Researcher: The target is a YchJ-like middle NTF2-like domain-containing protein from Micrococcaceae, possibly just one domain of it. The site spans strands, helices and loops, and the design is an 89-residue minibinder.

Target sequence: MSAEACPCGLGLPYAECCGRAHQRFAATGELTAPTAEALMRSRFAAFARLGEADPNHDDGGAESAAMVAYLRATWAAEHRPSAADLTPTPAEPAARFTRLAVLSTQDGGPFQDRGVVEFVAVGEGEGGWFRLHETSRFRRDGGAWVYVDGEVR

Starting binder: RRRRFSPEEVKEILEEIIEELLDEGDEDARDFVVLPKSGARAYVFNAKDGRVTWSRVPGAAPLRSPDDYRVISDHPRVARRLEAALDAQ

A model of the two together, with the target as the first chain:
Amino acid sequence: MSAEACPCGLGLPYAECCGRAHQRFAATGELTAPTAEALMRSRFAAFARLGEADPNHDDGGAESAAMVAYLRATWAAEHRPSAADLTPTPAEPAARFTRLAVLSTQDGGPFQDRGVVEFVAVGEGEGGWFRLHETSRFRRDGGAWVYVDGEVR
Amino acid sequence: RRRRFSPEEVKEILEEIIEELLDEGDEDARDFVVLPKSGARAYVFNAKDGRVTWSRVPGAAPLRSPDDYRVISDHPRVARRLEAALDAQ
Repeated sequence: MSAEACPCGLGLPYAECCGRAHQRFAATGELTAPTAEALMRSRFAAFARLGEADPNHDDGGAESAAMVAYLRATWAAEHRPSAADLTPTPAEPAARFTRLAVLSTQDGGPFQDRGVVEFVAVGEGEGGWFRLHETSRFRRDGGAWVYVDGEVR
Repeated sequence: RRRRFSPEEVKEILEEIIEELLDEGDEDARDFVVLPKSGARAYVFNAKDGRVTWSRVPGAAPLRSPDDYRVISDHPRVARRLEAALDAQ
């Protein structure tokens, strides 16, 4: 856990990578991703942590609640799911994401206010592997990058 | 308040689609993956040897509107038939 590689695939430990963004948000409410790609990677890591979480194990689901809050805060308000929709339940088996590859980006730089990230995520569910190929759109709201929507191909 | 579809309902529809396609001689219908087209959700469905299972994608929400019925699959006939069946409901 603490020395685990970050799910986002950049080759750093989670605590030194997307975990920093997650921790800063949990502690202060600040969203710190400097680019659309960094935001996308931090959101993927949050989804991956949710897929690994056991709500009956650590802190009664405190990590899951923190990841749900991060995902909601980084979601454009018009498309934001409820916390209940994002919270894992034991009744529904969750797939888990195992790999991320960013294929391309368009805009989304530190001084821009819109961006597009194309990626492939690999996951594993009850019946096998799947590949999710998505082109995702991002924008700044109040200075922070948020996810707007995407299309799976 | 009425849910449009549970994953168990979709699984049953997919199993019927598999039977239809196999009867038509499409043996590729035994194995496929179905994913939502929208990045905001949903369930992934896998068919292996004609048996369908499903998993919740982390962050999935229940299907809420006709636009949420759009899917993609490595078996395009399955995707088209599923979309048609869901739209008819």

How do they meet?

Modeller: Mainly through the binder's third strand. Its R56 makes backbone hydrogen bonds with target P93 and A95, while its V57 and P58 rest against target F97. Every structure here, and every gain or loss in binding, is a computational estimate rather than a measurement.

Researcher: Each step modifies the parent, the best design so far, and only improvements carry forward. Would Y43T with G59M hurt how this binder sticks?

Modeller: Yes, it's predicted to hurt badly. Binder Y43 touches and hydrogen-bonds to target E92, which a short threonine may not reach. Methionine adds bulk near target F47 and L86. The variant has no reliable placement, so either substitution could be responsible.

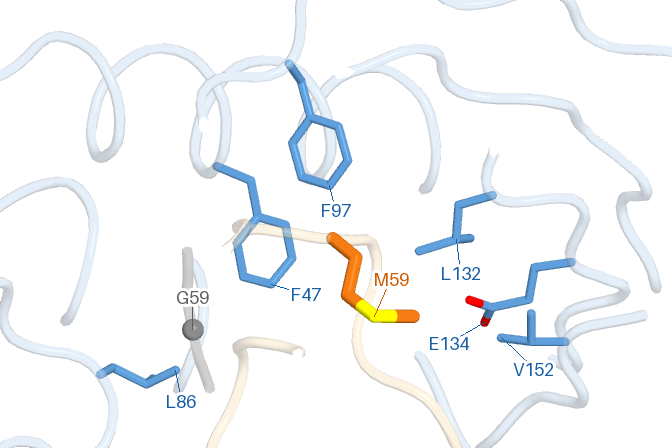
G59M overlaid on the parent's pose near target F47, L86 and F97, with the old residue gray, the new orange and the target blue. In every panel, a dashed line is a polar contact in that particular model; the text goes by what most predictions agree on, which may be fewer bonds.

Researcher: Is the effect of R56K with I72F on affinity positive, negative or null?

Modeller: Negative, by prediction. Lysine keeps the hydrogen bonds and the salt bridge to target E92, but loses arginine's packing against it. Binder F72 gives up target R153, and binder W54 loses target P93. Preserving charge may not preserve fit.

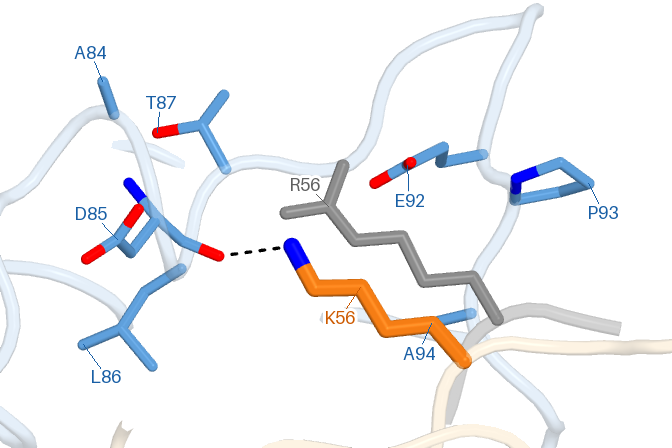
R56K beside target D85, E92 and P93.

Researcher: Are W54H, R56N and A60K together harmful or helpful?

Modeller: Very harmful, the predictions suggest. In the parent, binder W54 lies against target E92 and P93, and binder R56 pairs with E92's charge. Shrinking both plausibly undermines that patch, though no dependable arrangement emerges to show it.

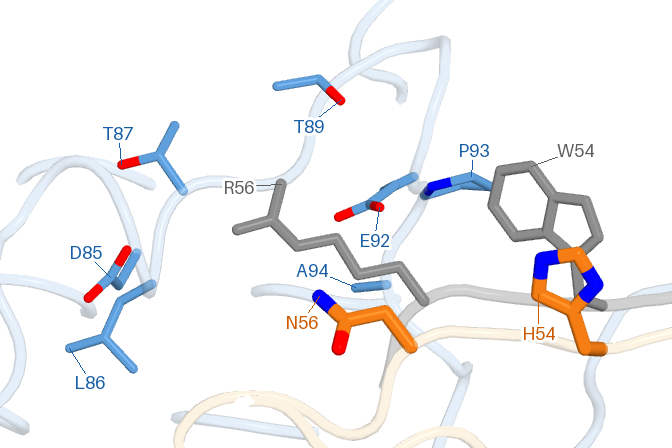
R56N and W54H near target D85, E92 and P93.

Researcher: Does combining L35I, S38T and R56T improve binding?

Modeller: No, predicted binding is worse. Binder T56 keeps the backbone pairing but loses the salt bridge to target E92. The binder shifts: its R41 takes up that bridge and its I35 reaches target L132, but its Y43 and K37 lose their hydrogen bonds. Binder T38 makes no lasting contact.

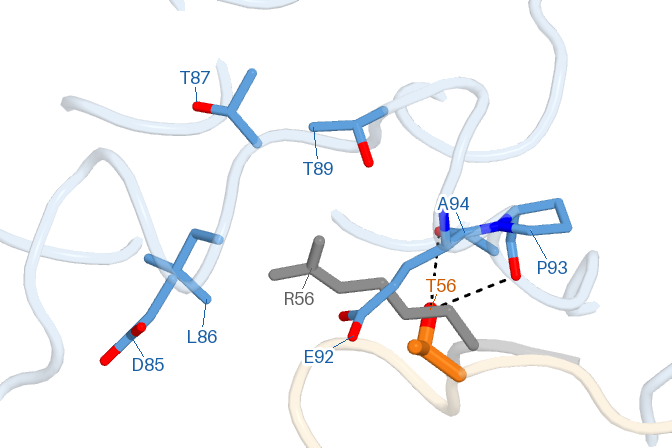
R56T beside target D85, E92 and P93.

Researcher: Does L35A with W54I strengthen binding?

Modeller: No, binding is expected to get much weaker. Binder L35 normally touches target F130, and binder W54 covers target E92 and P93. Both substitutions remove packing surface, which may be why the variant finds no convincing position.

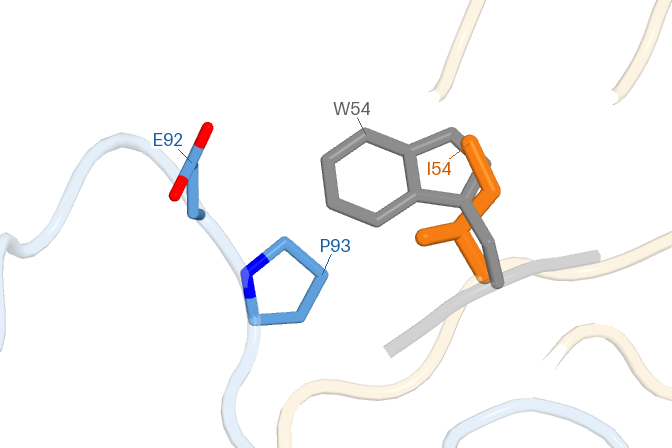
W54I overlaid on the parent's pose beside target E92 and P93.

Researcher: Is the variant with V44F and A61K worse at binding than the parent?

Modeller: Yes, it is computed to be far worse. Binder V44 meets target F130, and binder A61 meets target D85. Larger side chains could crowd either spot, but the modelled complex is too uncertain to say.

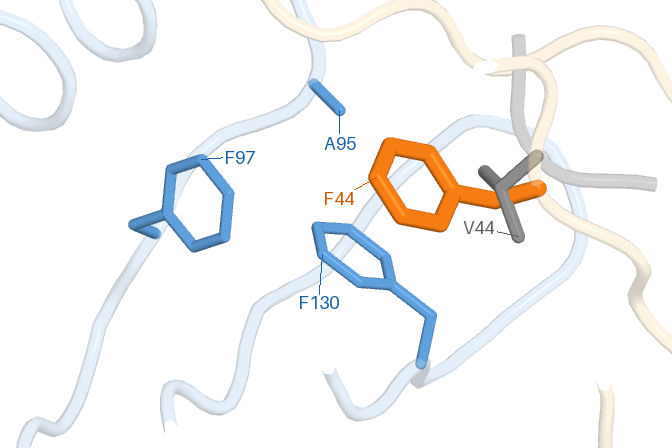
V44F near target A95, F97 and F130.

Researcher: Would W54F with A61G hurt the binder's hold?

Modeller: Yes, it's predicted to hurt. Phenylalanine loses tryptophan's contacts with target E92 and P93, only grazing target E126, while glycine lets go of target D85. An aromatic ring alone seems insufficient to fill tryptophan's place.

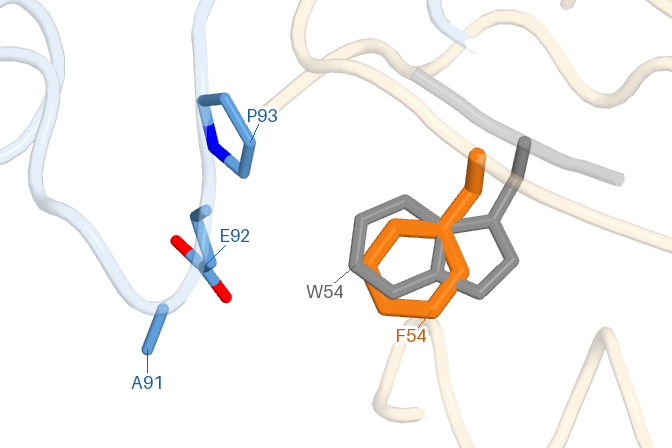
W54F near target A91, E92 and P93.

Researcher: Is the combined effect of K37Y, N46H and A60N positive, negative or null?

Modeller: Positive for predicted affinity, so all three enter the parent. Binder Y37 trades a backbone hydrogen bond with target V152 for packing against L132 and V152, nonpolar partners that suit its ring. Binder H46 keeps asparagine's contact with target G127 and adds hydrogen bonds to the backbone of G128 and W129. Binder N60 only brushes the target. The binder also shifts, bringing its R41 to target A84 and E92 and its V57 to target F130, so no single substitution earns the credit.

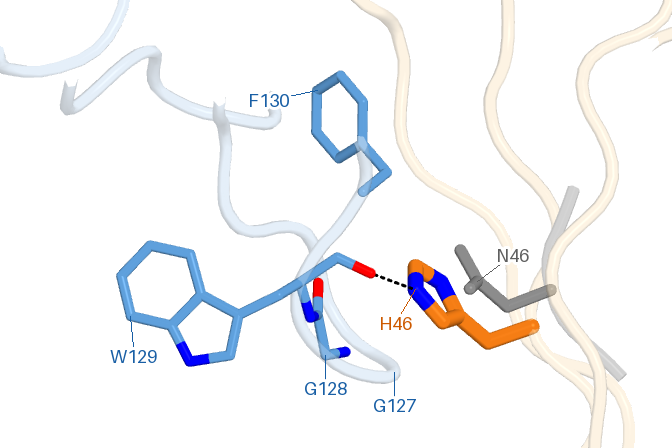
N46H beside target G127, G128, W129 and F130.

Researcher: Is P58F with R70A harmful or helpful?

Modeller: Helpful, as modelled, and both are kept. Binder position 58 moves from target A95 and F97 to F47, L50, G51, P88 and A94, a largely nonpolar patch suited to phenylalanine. R70A gives up target V152, but binder I72 picks it up. Binder L35 also gains target L132, and binder N60 hydrogen-bonds to target E134, so the benefit may be partly indirect.

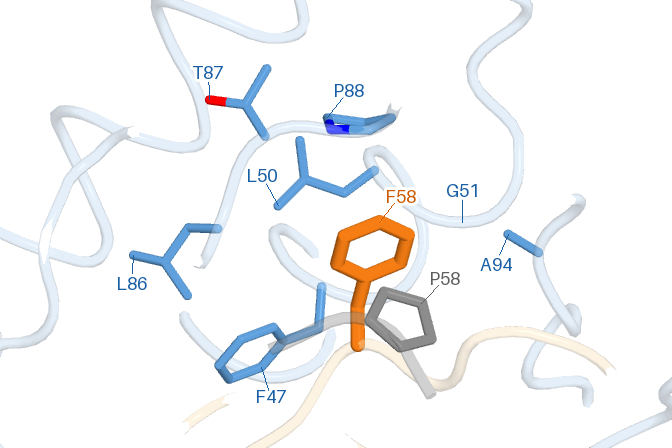
P58F among target F47, L50, G51, P88 and A94.

Researcher: Do A40R, V57Y and P62Y improve binding?

Modeller: No, they make predicted binding much worse. Binder A40 sits against target P81, binder V57 against target F97 and F130, and binder P62 against target V152. All three grow considerably, so crowding is plausible, though there is no trustworthy structure to check.

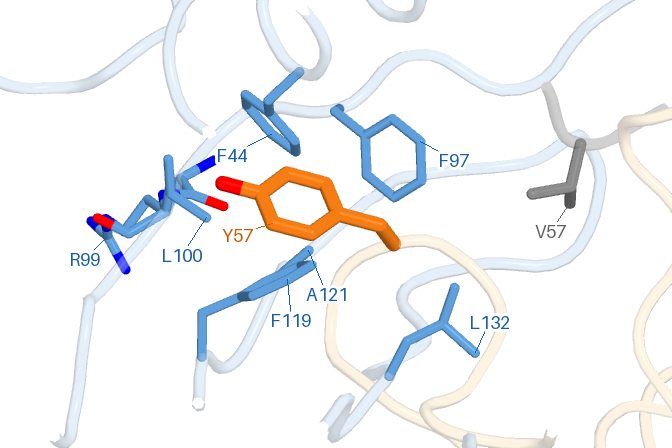
V57Y overlaid on the parent's pose near target F97, F119 and L132.

Researcher: Do Y37F, A40T and T53I strengthen binding?

Modeller: No, it should get far weaker, with no well-defined complex. Isoleucine lacks the hydroxyl through which binder T53 probably bonds to the backbone of target G127. Binder Y37 loses its hydroxyl too, and threonine adds a branch beside target P81. Any of these could matter.

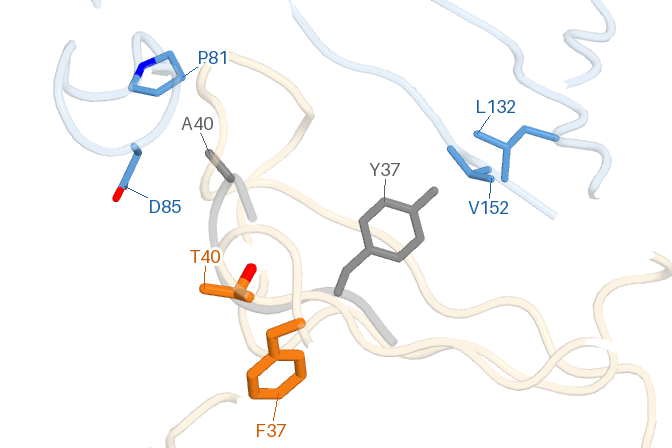
Y37F and A40T overlaid on the parent's pose near target P81, L132 and V152.

Researcher: Is the variant with R56H and I72D worse than the parent?

Modeller: Yes, far worse in predicted binding. Histidine retains the backbone pairing but loses the salt bridge to target E92 and the hydrogen bond to target D85. Aspartate forfeits isoleucine's packing against target V152 and R153. Backbone pairing apparently cannot offset those losses.

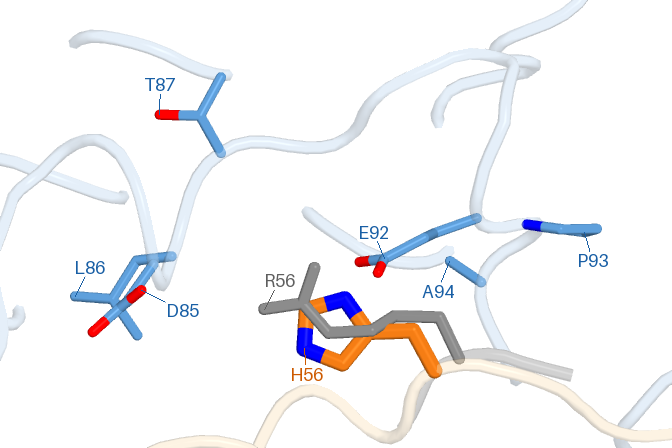
R56H beside target D85, E92 and P93.

Researcher: Would S55L with R56K hurt binding?

Modeller: Yes, it's predicted to hurt severely, leaving the binder's placement unresolved. Binder S55 fits against target A95 and hydrogen-bonds to the backbone of target E126. Leucine is bulkier and has no hydroxyl. It is a reasonable suspect, but R56K also appears in an earlier losing variant.

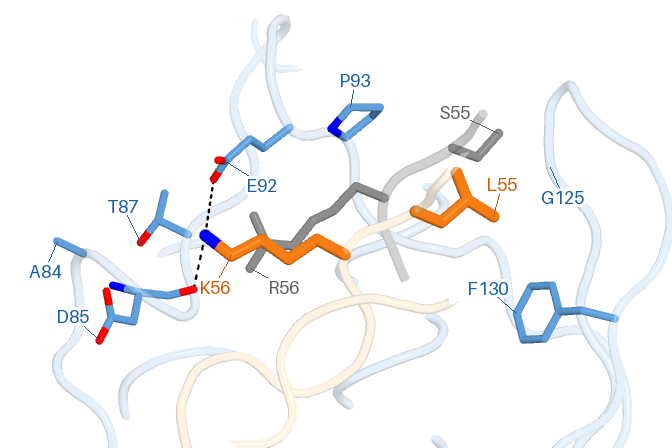
R56K and S55L near target E92, P93, G125 and F130.

Researcher: Is the effect of A40P with F58T positive, negative or null?

Modeller: Positive, by prediction, and both carry forward. Proline keeps alanine's contact with target P81 and may stiffen the binder's loop. Threonine covers less than phenylalanine, touching target F47 and L86, but the following loop gains contacts. Binder P62 meets target E134, binder L63 pairs backbones with target G150, and binder R64 forms a salt bridge with target E151. Binder T53 loses its packing against target E126. Perhaps the smaller residue lets that loop settle.

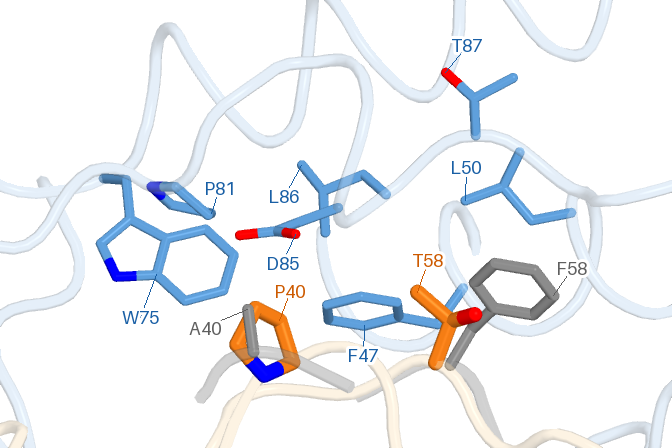
F58T and A40P near target F47, P81 and L86.

Researcher: Is L35F with G59L harmful or helpful?

Modeller: Very harmful, as computed. Binder F35 still touches target F130 and L132, and binder L59 reaches target F97 and L132, where glycine made little contact. However, binder Y37 loses target L132, and binder P62 loses target E134 and E151. The added bulk seems to displace its neighbours.

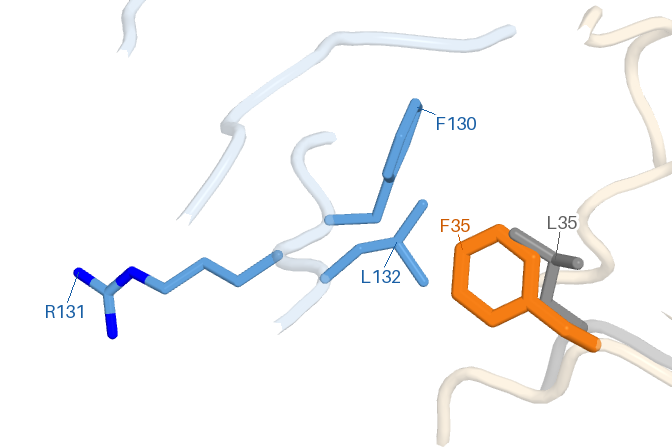
L35F beside target F130, R131 and L132.

Researcher: Does R41I with A61P improve binding?

Modeller: No, expected binding is much worse. Isoleucine touches target D85 but cannot make arginine's hydrogen bond to the backbone of target A84. Proline presses more closely on target Y147, yet binder N60 loses its bond to target E134, and binder P62 leaves target E134 and G150. A second consecutive proline may distort the loop.

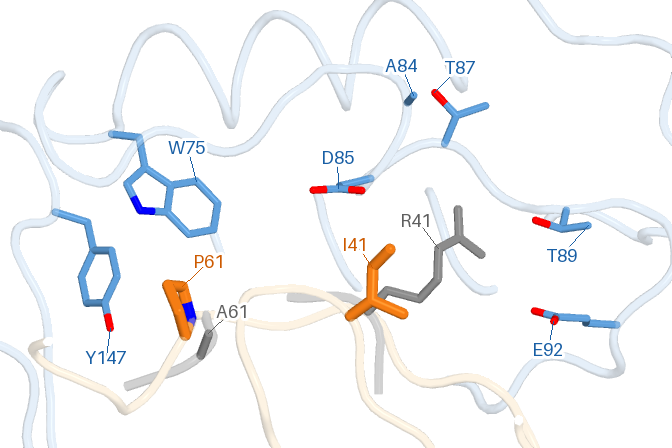
R41I and A61P near target A84, D85 and Y147.

Researcher: Which design is best overall?

Modeller: The one carrying K37Y, A40P, N46H, P58T, A60N and R70A. It is predicted to bind far better than the start, with a confidently modelled interface.

Final binder: RRRRFSPEEVKEILEEIIEELLDEGDEDARDFVVLPYSGPRAYVFHAKDGRVTWSRVTGNAPLRSPDDYAVISDHPRVARRLEAALDAQ

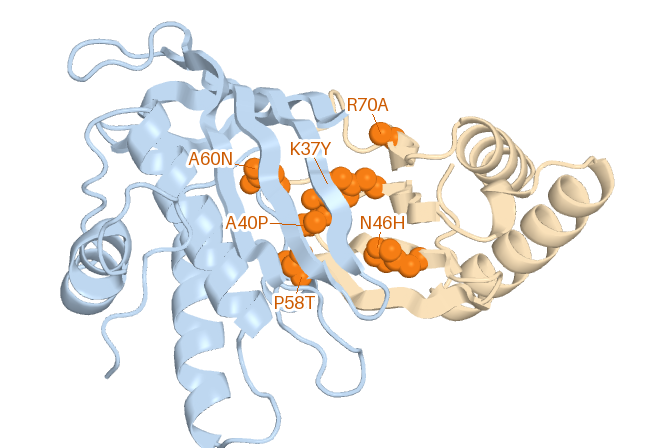
The final complex, with the target pale blue, the binder pale orange and side chains that differ from the start as orange spheres.

Researcher: What does this target want from a binder?

Modeller: The predictions favor a strand paired with target P93 and A95, with binder Y43, W54 and R56 gathered around target E92. They favor moderately sized nonpolar residues at binder 35, 44, 57 and 72, plus tyrosine at 37, against target F97, F130, L132 and V152. Hydrogen bonds from binder R41, H46, S55 and N60 surround that core, and the binder's P62, L63 and R64 lie along target G150 to V152.

Substitutions come in groups here, so advice on single positions is inference. On the binder, the predictions favor proline at 40, threonine at 58 and glycine at 59. They argue against replacing W54 or R56, adding bulk at 35, 44, 55, 57 or 59, and gaining a local contact at the expense of the loop's hold on target E134.